# Mutating an antibody against a bacterial FCP1 homology domain

The target is a bacterial FCP1 homology domain-containing protein, and the sequence used here may be just one domain of it. The site spans two helical stretches and neighboring loops, where acidic side chains mix with lysines and hydrophobic residues.

Target sequence: MKNREWHKEKIVSIDFDGVLSQYNGWEGEDITGKPIIGAKDFILRLIESGYKPVVFTTRNPELISSWLNEFGFPDIEVTNTKYPSLVYIDDRCVKFDGDFSKLDSDLKDYDVYWRKKDNRIFDSLKDSKK

The binder is an antibody Fv, with a heavy and a light chain.

Starting design: VH: QVQLVQSGAEVKKPGSSVKVSCKASGYNFGFYYIHWVRQAPGQGLEWMGWILPLNDKPQYNEKFKGRVTITADKSTSTAYMELSSLRSEDTAVYYCARNRKQRFYWGQGTTVTVSS VL: DIQMTQSPSSLSASVGDRVTITCKASQNIGLYVAWYQQKPGKAPKSLISSFGTLLSGVPSRFSGSGSGTDFTLTISSLQPEDFATYFCQQRYEPPRTFGQGTKVEIK

This is the structural model for those sequences.
Amino acid sequence: MKNREWHKEKIVSIDFDGVLSQYNGWEGEDITGKPIIGAKDFILRLIESGYKPVVFTTRNPELISSWLNEFGFPDIEVTNTKYPSLVYIDDRCVKFDGDFSKLDSDLKDYDVYWRKKDNRIFDSLKDSKK
Amino acid sequence: QVQLVQSGAEVKKPGSSVKVSCKASGYNFGFYYIHWVRQAPGQGLEWMGWILPLNDKPQYNEKFKGRVTITADKSTSTAYMELSSLRSEDTAVYYCARNRKQRFYWGQGTTVTVSS
Amino acid sequence: DIQMTQSPSSLSASVGDRVTITCKASQNIGLYVAWYQQKPGKAPKSLISSFGTLLSGVPSRFSGSGSGTDFTLTISSLQPEDFATYFCQQRYEPPRTFGQGTKVEIK
């Protein structure tokens, strides 16, 4: 991990739950979904295009490596550590473009797809100092 | 070293049950599926089912539904397959196996002979 | 369930021959096929993983190819130790199903 030349590895960090595995909200550490349709082929296309996919997850990396193997994914690195990456692919993110007022709005309107009632997570943020 | 050591050969009468054990060592037992596969004499391989020991959730081949029970004991790192209502066509070698980095690691096999 | 159909069921070949074994899936399974070798009285041995990847310790004369529904195991120059039964297995979804096997016999 030390001396690793991150910028040369062309890392694409990919979340597990909701990107590779079907996700309907947290059901416990030992409960994972089935592969999302197209996920295996997408990972293969990344590798064939010269990128290094890395699974960035809160789950146990050995368990997830075992899952990836059993469901036919290529042998790819799994980590709990955020690696320097070209991009981060996650089903729960807000893209920041330098505008905090837009970010406030994006957070206020953010819906999570697995909640069946009131998909919003955030109440209105308190107005900053005036 | 990764090892899967199975219980010894069994001779059973029709209508009875057999329970085969598979003791695992050399890896984190809870995190890897244990597969059960059988092979009748002169025949191909037949997947019976699997279990992930961590969550204790088996899945079975429909062909064996109602007759096969797969369990795992995390405290002893041992998986079990029980097949009930035995018939002569259940005569086979029964294997446990685990898959890591797309390589299957097999137990030595347990011969079960069903005869009257 | 996904059915895997191998052909031929058996073949006779001489040392040095090129051997080709095919496996057909009942539905599109992409690249998700594995190949095994089994000798009498022994557990199967993994040869080729999904995506045609040759496993470590397996001789380079073995190769796997194909996608979708049609898959091929090739032995480029048959050796005496290669006389065995070969199986394909789909790894696309449970239940994990195997082909019925191809027995490679000495001519």

Residues are numbered sequentially along each chain, not by an antibody numbering scheme. Every structure and binding outcome here is computed, and none is measured.

At the start, the heavy chain faces the target helix carrying Glu62, Ser66, Asn69 and Glu70, while the light chain lies by target Lys40, Leu44 and the Gly72–Pro74 loop. Each design is built on the running best and compared with it. Mutations come in pairs, so their individual effects can only be inferred.

## Heavy F31D and light F51I

What happens with an aspartate in CDR-H1 and an isoleucine in CDR-L2?

Prediction: The design comes out far behind, and both mutations are dropped. Heavy Phe31 had rested against target Asn60, Glu62 and Leu63, and light Phe51 against target Leu44 and the Gly72–Pro74 loop. The variant has no reliable pose, but losing both rings and placing an acid near Glu62 are plausible costs.

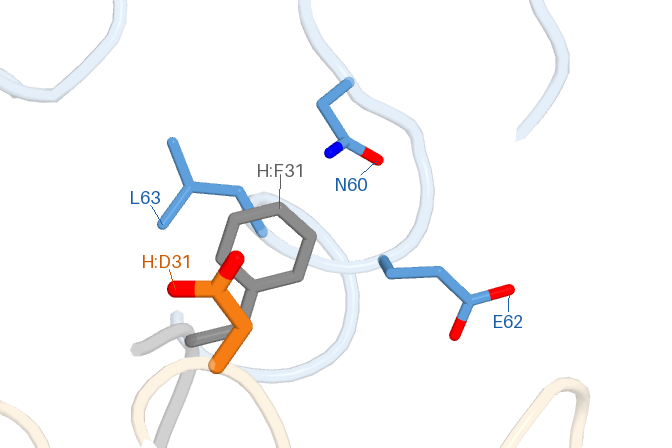
Heavy F31D beside target Asn60, Glu62 and Leu63, with the old side chain gray, the new one orange and the target blue. The close-ups each come from a single predicted structure, whose polar contacts are dashed; only those that persist from model to model count as bonds in the text.

## Heavy F31E and heavy Q102L

How does glutamate fare in CDR-H1, alongside leucine in CDR-H3?

Prediction: Predicted affinity falls sharply, and the starting design stays. No dependable pose emerges. Glutamate may be repelled by target Glu62, while leucine has no polar side chain to replace heavy Gln102's hydrogen bond to the backbone of target Phe73.

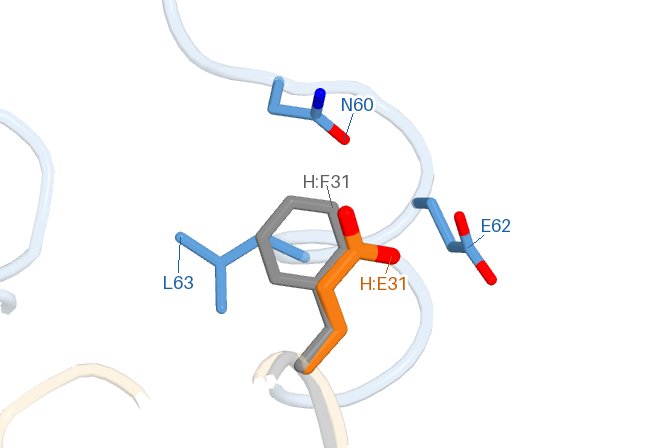
Heavy F31E laid onto the earlier pose, near target Asn60, Glu62 and Leu63.

## Heavy G30K and heavy Y33F

What if CDR-H1 gains a lysine and loses a hydroxyl?

Prediction: This is a better predicted binder, and it becomes the running best. Heavy Phe33 leans on target Glu70 as the tyrosine did, and heavy Lys30, like the glycine, makes no lasting contact. The contacts don't explain the gain, though positive charge may suit this acidic neighborhood.

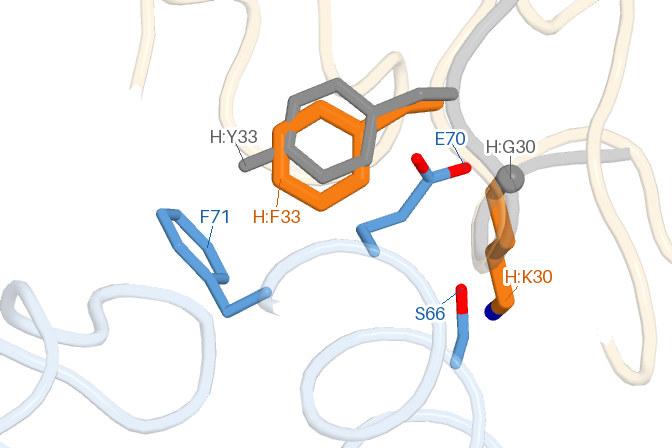
Heavy Y33F and G30K, with target Ser66, Glu70 and Phe71.

## Heavy R100A and light F51A

What follows from trimming a CDR-H3 arginine and a CDR-L2 phenylalanine to alanine?

Prediction: The calculation strongly disfavors the pair, and it is discarded. The binder adopts a different pose, with neither alanine in steady contact. Heavy Arg100 only grazed target Asn69, whereas light Phe51 covered target Leu44, Phe73 and Pro74, so lost hydrophobic contact is the likelier cause.

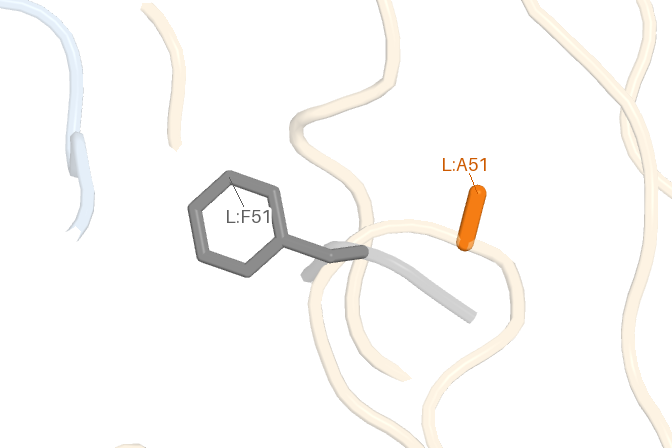
Light F51A, with the old binder laid onto the new pose and no target residue close enough to draw.

## Heavy L52F and light Y32F

How do phenylalanines fare in CDR-H2 and CDR-L1?

Prediction: Predicted affinity falls, so neither is kept. Heavy Phe52 meets target Leu63 as the leucine did. Light Phe32 stays against target Gly72 but loses the tyrosine's contact with target Lys40, including a hydrogen bond to its backbone. That loss may matter in this pose.

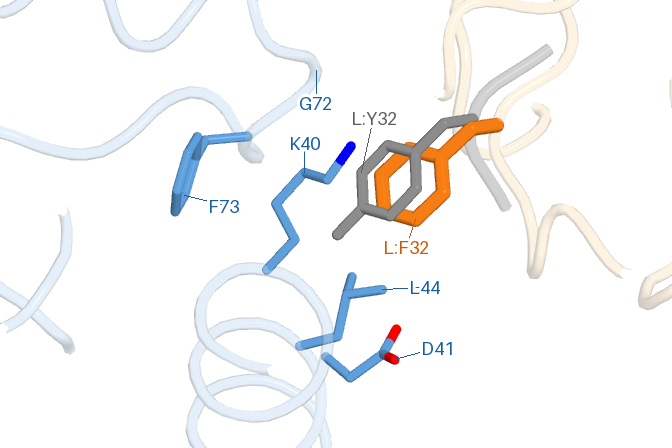
Light Y32F among target Lys40, Asp41, Leu44, Gly72 and Phe73.

## Heavy K101Y and light S50K

What if CDR-H3 trades lysine for tyrosine while CDR-L2 gains a lysine?

Prediction: The pair is predicted to diminish binding greatly, and it is set aside. Heavy Lys101 had only brushed target Asn69 and Asp75, and light Ser50 had no stable partner. With no trustworthy new pose, the cause is unclear; crowding or the loss of a positive charge near Asp75 could contribute.

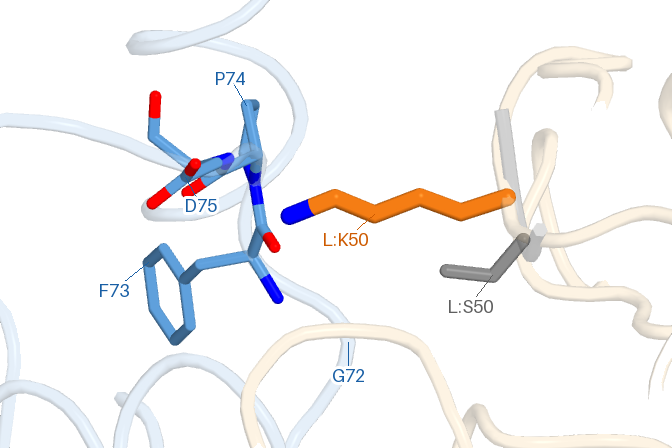
Light S50K laid onto the earlier pose, by target Gly72, Phe73, Pro74 and Asp75.

## Heavy F33L and heavy L52M

What comes of swapping hydrophobic side chains in CDR-H1 and CDR-H2?

Prediction: The result is a much poorer predicted binder, and the running best stands. Heavy Phe33 had lain against target Glu70, and heavy Leu52 against target Leu63. The variant cannot be placed with confidence, which hints that shape matters here, perhaps especially the flat ring at heavy 33.

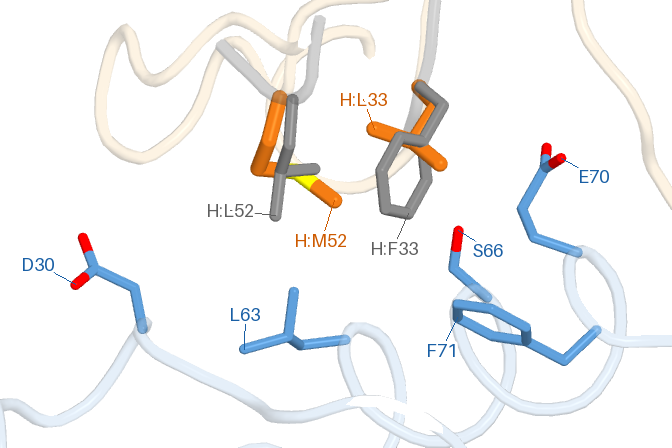
Heavy F33L and L52M, with target Asp30, Leu63, Ser66, Glu70 and Phe71.

## Heavy F31K and heavy Q102H

What about lysine in CDR-H1 with histidine in CDR-H3?

Prediction: The design comes out ahead, and both mutations join the running best. The pose shifts. Heavy Lys31 gives up the ring's packing but keeps the backbone hydrogen bond to target Ser66. Heavy His102 sits against target Gly72, replacing the glutamine's backbone bond to target Asn69.

Nearby, heavy Tyr32 moves from target Glu62 and Ser66 to Asn69, and heavy Lys30 forms a salt bridge with Glu62. Since both designs with an acid at heavy 31 fared badly, charge complementarity is a reasonable inference, although the histidine may share the credit.

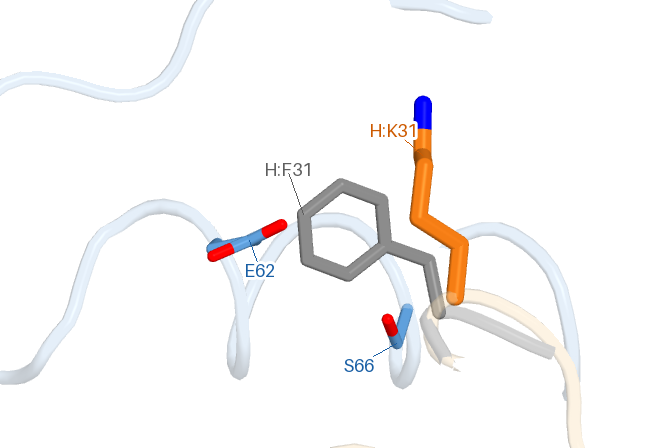
Heavy F31K near target Glu62 and Ser66, with the old binder laid onto the new pose.

## Heavy N55S and light F51L

How do smaller side chains in CDR-H2 and CDR-L2 compare?

Prediction: Predicted affinity is about level, so the running best stays. Heavy Ser55 touches target Asp30, whereas the asparagine skimmed target Leu63. Light Leu51 meets target Phe73 and Pro74 instead of the ring's Lys40, Asp41 and Leu44. Leucine seems to preserve enough hydrophobic contact.

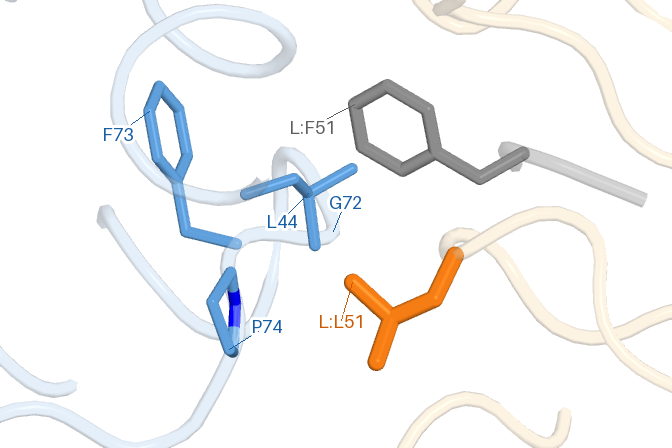
Light F51L with target Leu44, Gly72, Phe73 and Pro74, the old binder laid onto the new pose.

## Heavy and light in context: light G30R and light E93D

What do an arginine in CDR-L1 and a shorter acid in CDR-L3 do?

Prediction: The calculation disfavors them, and they are dropped. Light Asp93 retains the salt bridge to target Lys34, and light Arg30 leans on target Ile37, which the glycine hardly reached. However, light Ser50 loses its hydrogen bond to target Lys40 as light Tyr32 gains one, and light Phe51 leaves target Leu44. The bulky, positive arginine may unsettle this lysine-flanked patch.

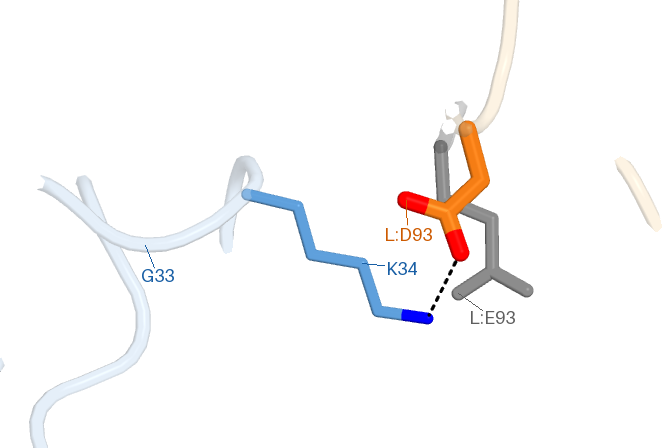
Light E93D beside target Gly33 and Lys34.

## Heavy K30R and light S50N

What changes with arginine in CDR-H1 and asparagine in CDR-L2?

Prediction: The calculation finds little difference, and neither is adopted. Heavy Arg30 preserves the salt bridge to target Glu62, suggesting that either base serves. Light Asn50 keeps the hydrogen bond to target Lys40 and adds one to the backbone of target Gly72, without evident benefit.

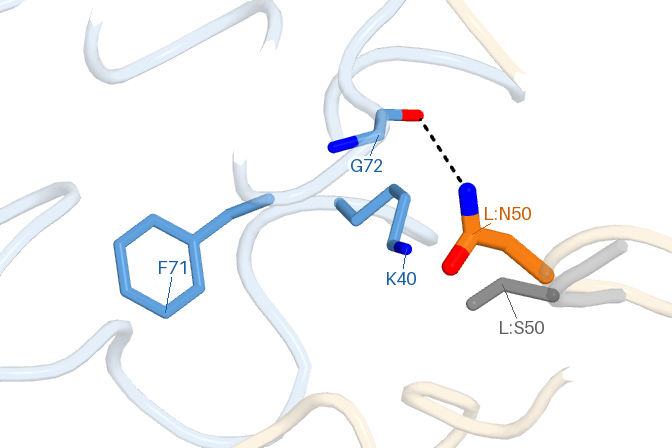
Light S50N with target Lys40, Phe71 and Gly72.

## Heavy Y32I and light Y32L

What if tyrosines in CDR-H1 and CDR-L1 turn aliphatic?

Prediction: Predicted binding is roughly unchanged, as is the running best. Heavy Ile32 loosens the contact with target Asn69, and light Leu32 keeps target Pro35 but loses Ile37 and Lys40. New contacts may compensate: heavy Lys31 pairs with target Glu62, and heavy Trp50 meets target Phe71.

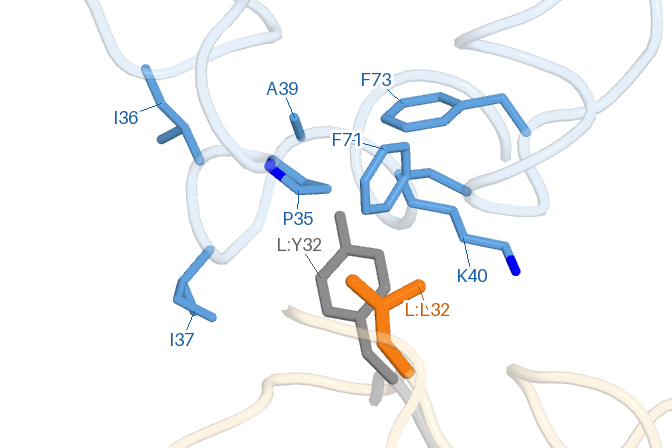
Light Y32L among target Pro35, Ile36, Ile37, Ala39, Lys40, Phe71 and Phe73.

## Heavy N99Y and light G30Y

How do new tyrosines fare in CDR-H3 and CDR-L1?

Prediction: The design lands far behind and is discarded. Heavy Asn99 had hydrogen-bonded to target Asn69 and the backbone of Glu70, while light Gly30 sat at the fringe of target Ile37. No credible pose remains. A large ring may not fit where the asparagine nestles, though either mutation could be responsible.

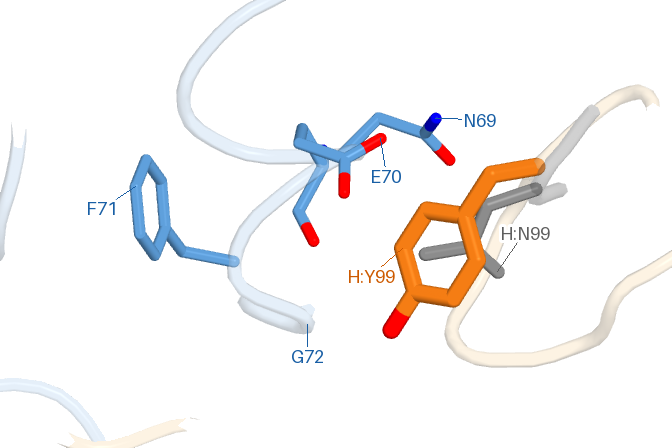
Heavy N99Y laid onto the earlier pose, by target Asn69, Glu70, Phe71 and Gly72.

## Heavy Y32A and light Y92P

What about alanine in CDR-H1 and proline in CDR-L3?

Prediction: This is a poorer predicted binder, so both tyrosines stay. Heavy Ala32 loses target Asn69. Light Pro92 keeps target Pro35 but gives up the tyrosine's hydrogen bond to target Gln22 and its contact with Lys34 and Ile37. A new salt bridge from heavy Lys31 to target Glu62 apparently cannot offset these losses.

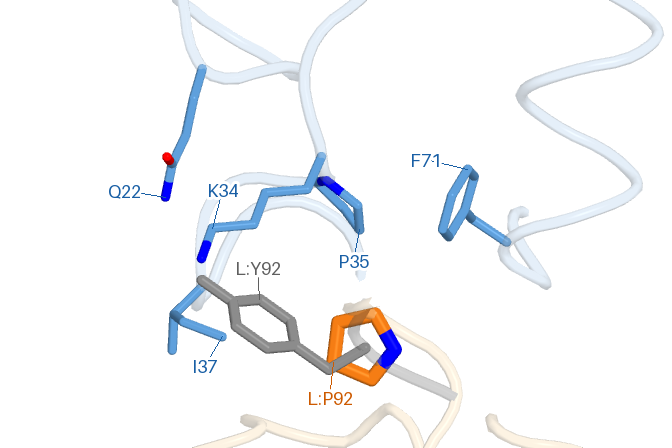
Light Y92P with target Gln22, Lys34, Pro35, Ile37 and Phe71.

## Heavy F33Y and heavy R100E

What happens when CDR-H1 regains its hydroxyl and a CDR-H3 charge is reversed?

Prediction: The design draws about even, and the running best holds. Heavy Tyr33 covers target Ser66 and Glu70 just as phenylalanine does, so either ring appears adequate. Heavy Glu100 gives up only the arginine's glancing contact with target Asn69.

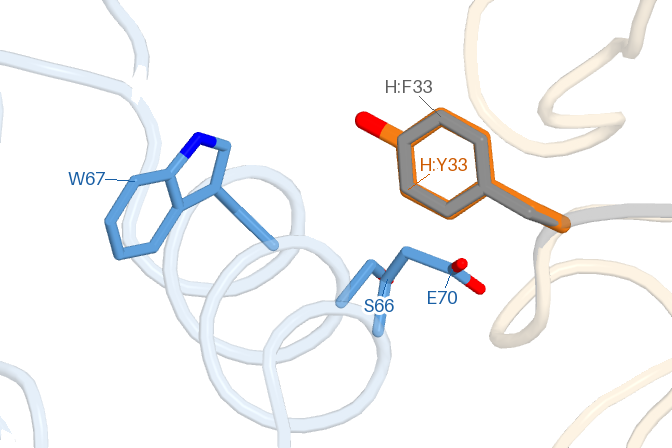
Heavy F33Y with target Ser66, Trp67 and Glu70.

## Light N28L and light I29F

What does a more hydrophobic CDR-L1 do?

Prediction: Predicted affinity hardly moves, and neither mutation is kept. Both positions only skim target Ile37, before and after. Light Tyr92 gains a hydrogen bond to the backbone of target Pro35, while light Arg91 loses a salt bridge to target Glu70, and these changes may cancel.

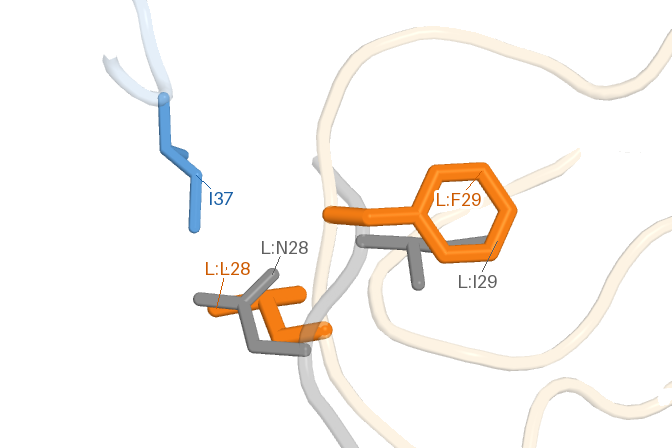
Light N28L and I29F near target Ile37.

## Heavy R100D and light G30D

What follows from placing aspartates in CDR-H3 and CDR-L1?

Prediction: The pair is predicted to boost binding and becomes the running best. Light Asp30 settles against target Ile37, which the glycine scarcely touched, and hydrogen-bonds to the backbone of target Gly38. A short acid may suit this spot better than arginine or tyrosine.

Heavy Asp100, like the arginine, only brushes target Asn69. Its neighbor, heavy Lys101, now lies against target Asn69 and Gly72 and forms a backbone-to-backbone hydrogen bond with Asn69, so the aspartate may help indirectly. Neither mutation is tested alone.

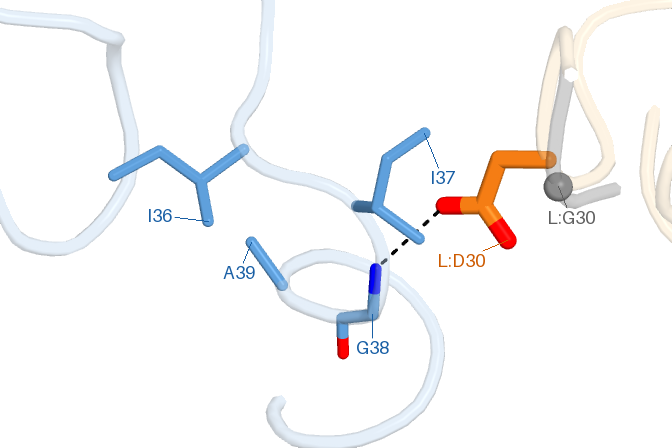
Light G30D beside target Ile36, Ile37, Gly38 and Ala39.

## The resulting antibody

The overall best design carries heavy G30K, F31K, Y33F, R100D and Q102H, plus light G30D. It is a far better predicted binder than the start, with a confidently modelled interface.

Final design: VH: QVQLVQSGAEVKKPGSSVKVSCKASGYNFKKYFIHWVRQAPGQGLEWMGWILPLNDKPQYNEKFKGRVTITADKSTSTAYMELSSLRSEDTAVYYCARNDKHRFYWGQGTTVTVSS VL: DIQMTQSPSSLSASVGDRVTITCKASQNIDLYVAWYQQKPGKAPKSLISSFGTLLSGVPSRFSGSGSGTDFTLTISSLQPEDFATYFCQQRYEPPRTFGQGTKVEIK

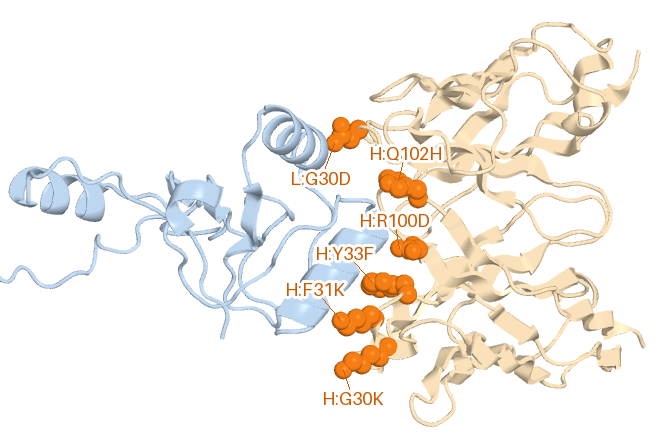
The whole final complex, with the target pale blue, the binder pale orange and side chains that differ from the start as orange spheres.

## What this target wants

On the heavy chain, the predictions favor positive charge near target Glu62: lysine or arginine at 30, and lysine at 31. They favor an aromatic ring at heavy 33 over target Ser66 and Glu70. In the final model, Glu70 is also held by heavy His35, Trp50 and Asn99 and by light Arg96. Heavy Lys101 bonds to target Asn69 and pairs with Asp75, while heavy 100 tolerates an acid.

On the light chain, they favor aspartate at 30 by target Ile37 and Gly38, an acid at 93 for target Lys34, and tyrosine at 92 across target Gln22, Pro35 and Ile37. Light 50 suits serine or asparagine for target Lys40, and light 51 suits phenylalanine or leucine on the hydrophobic patch around target Leu44 and Phe73.

The predictions argue against acids at heavy 31, leucine at heavy 33, tyrosine at heavy 99 or 101, bulky residues at light 30, lysine at light 50, alanine or isoleucine at light 51, and proline at light 92. Each warning rests on paired mutations, so the partner may share the blame.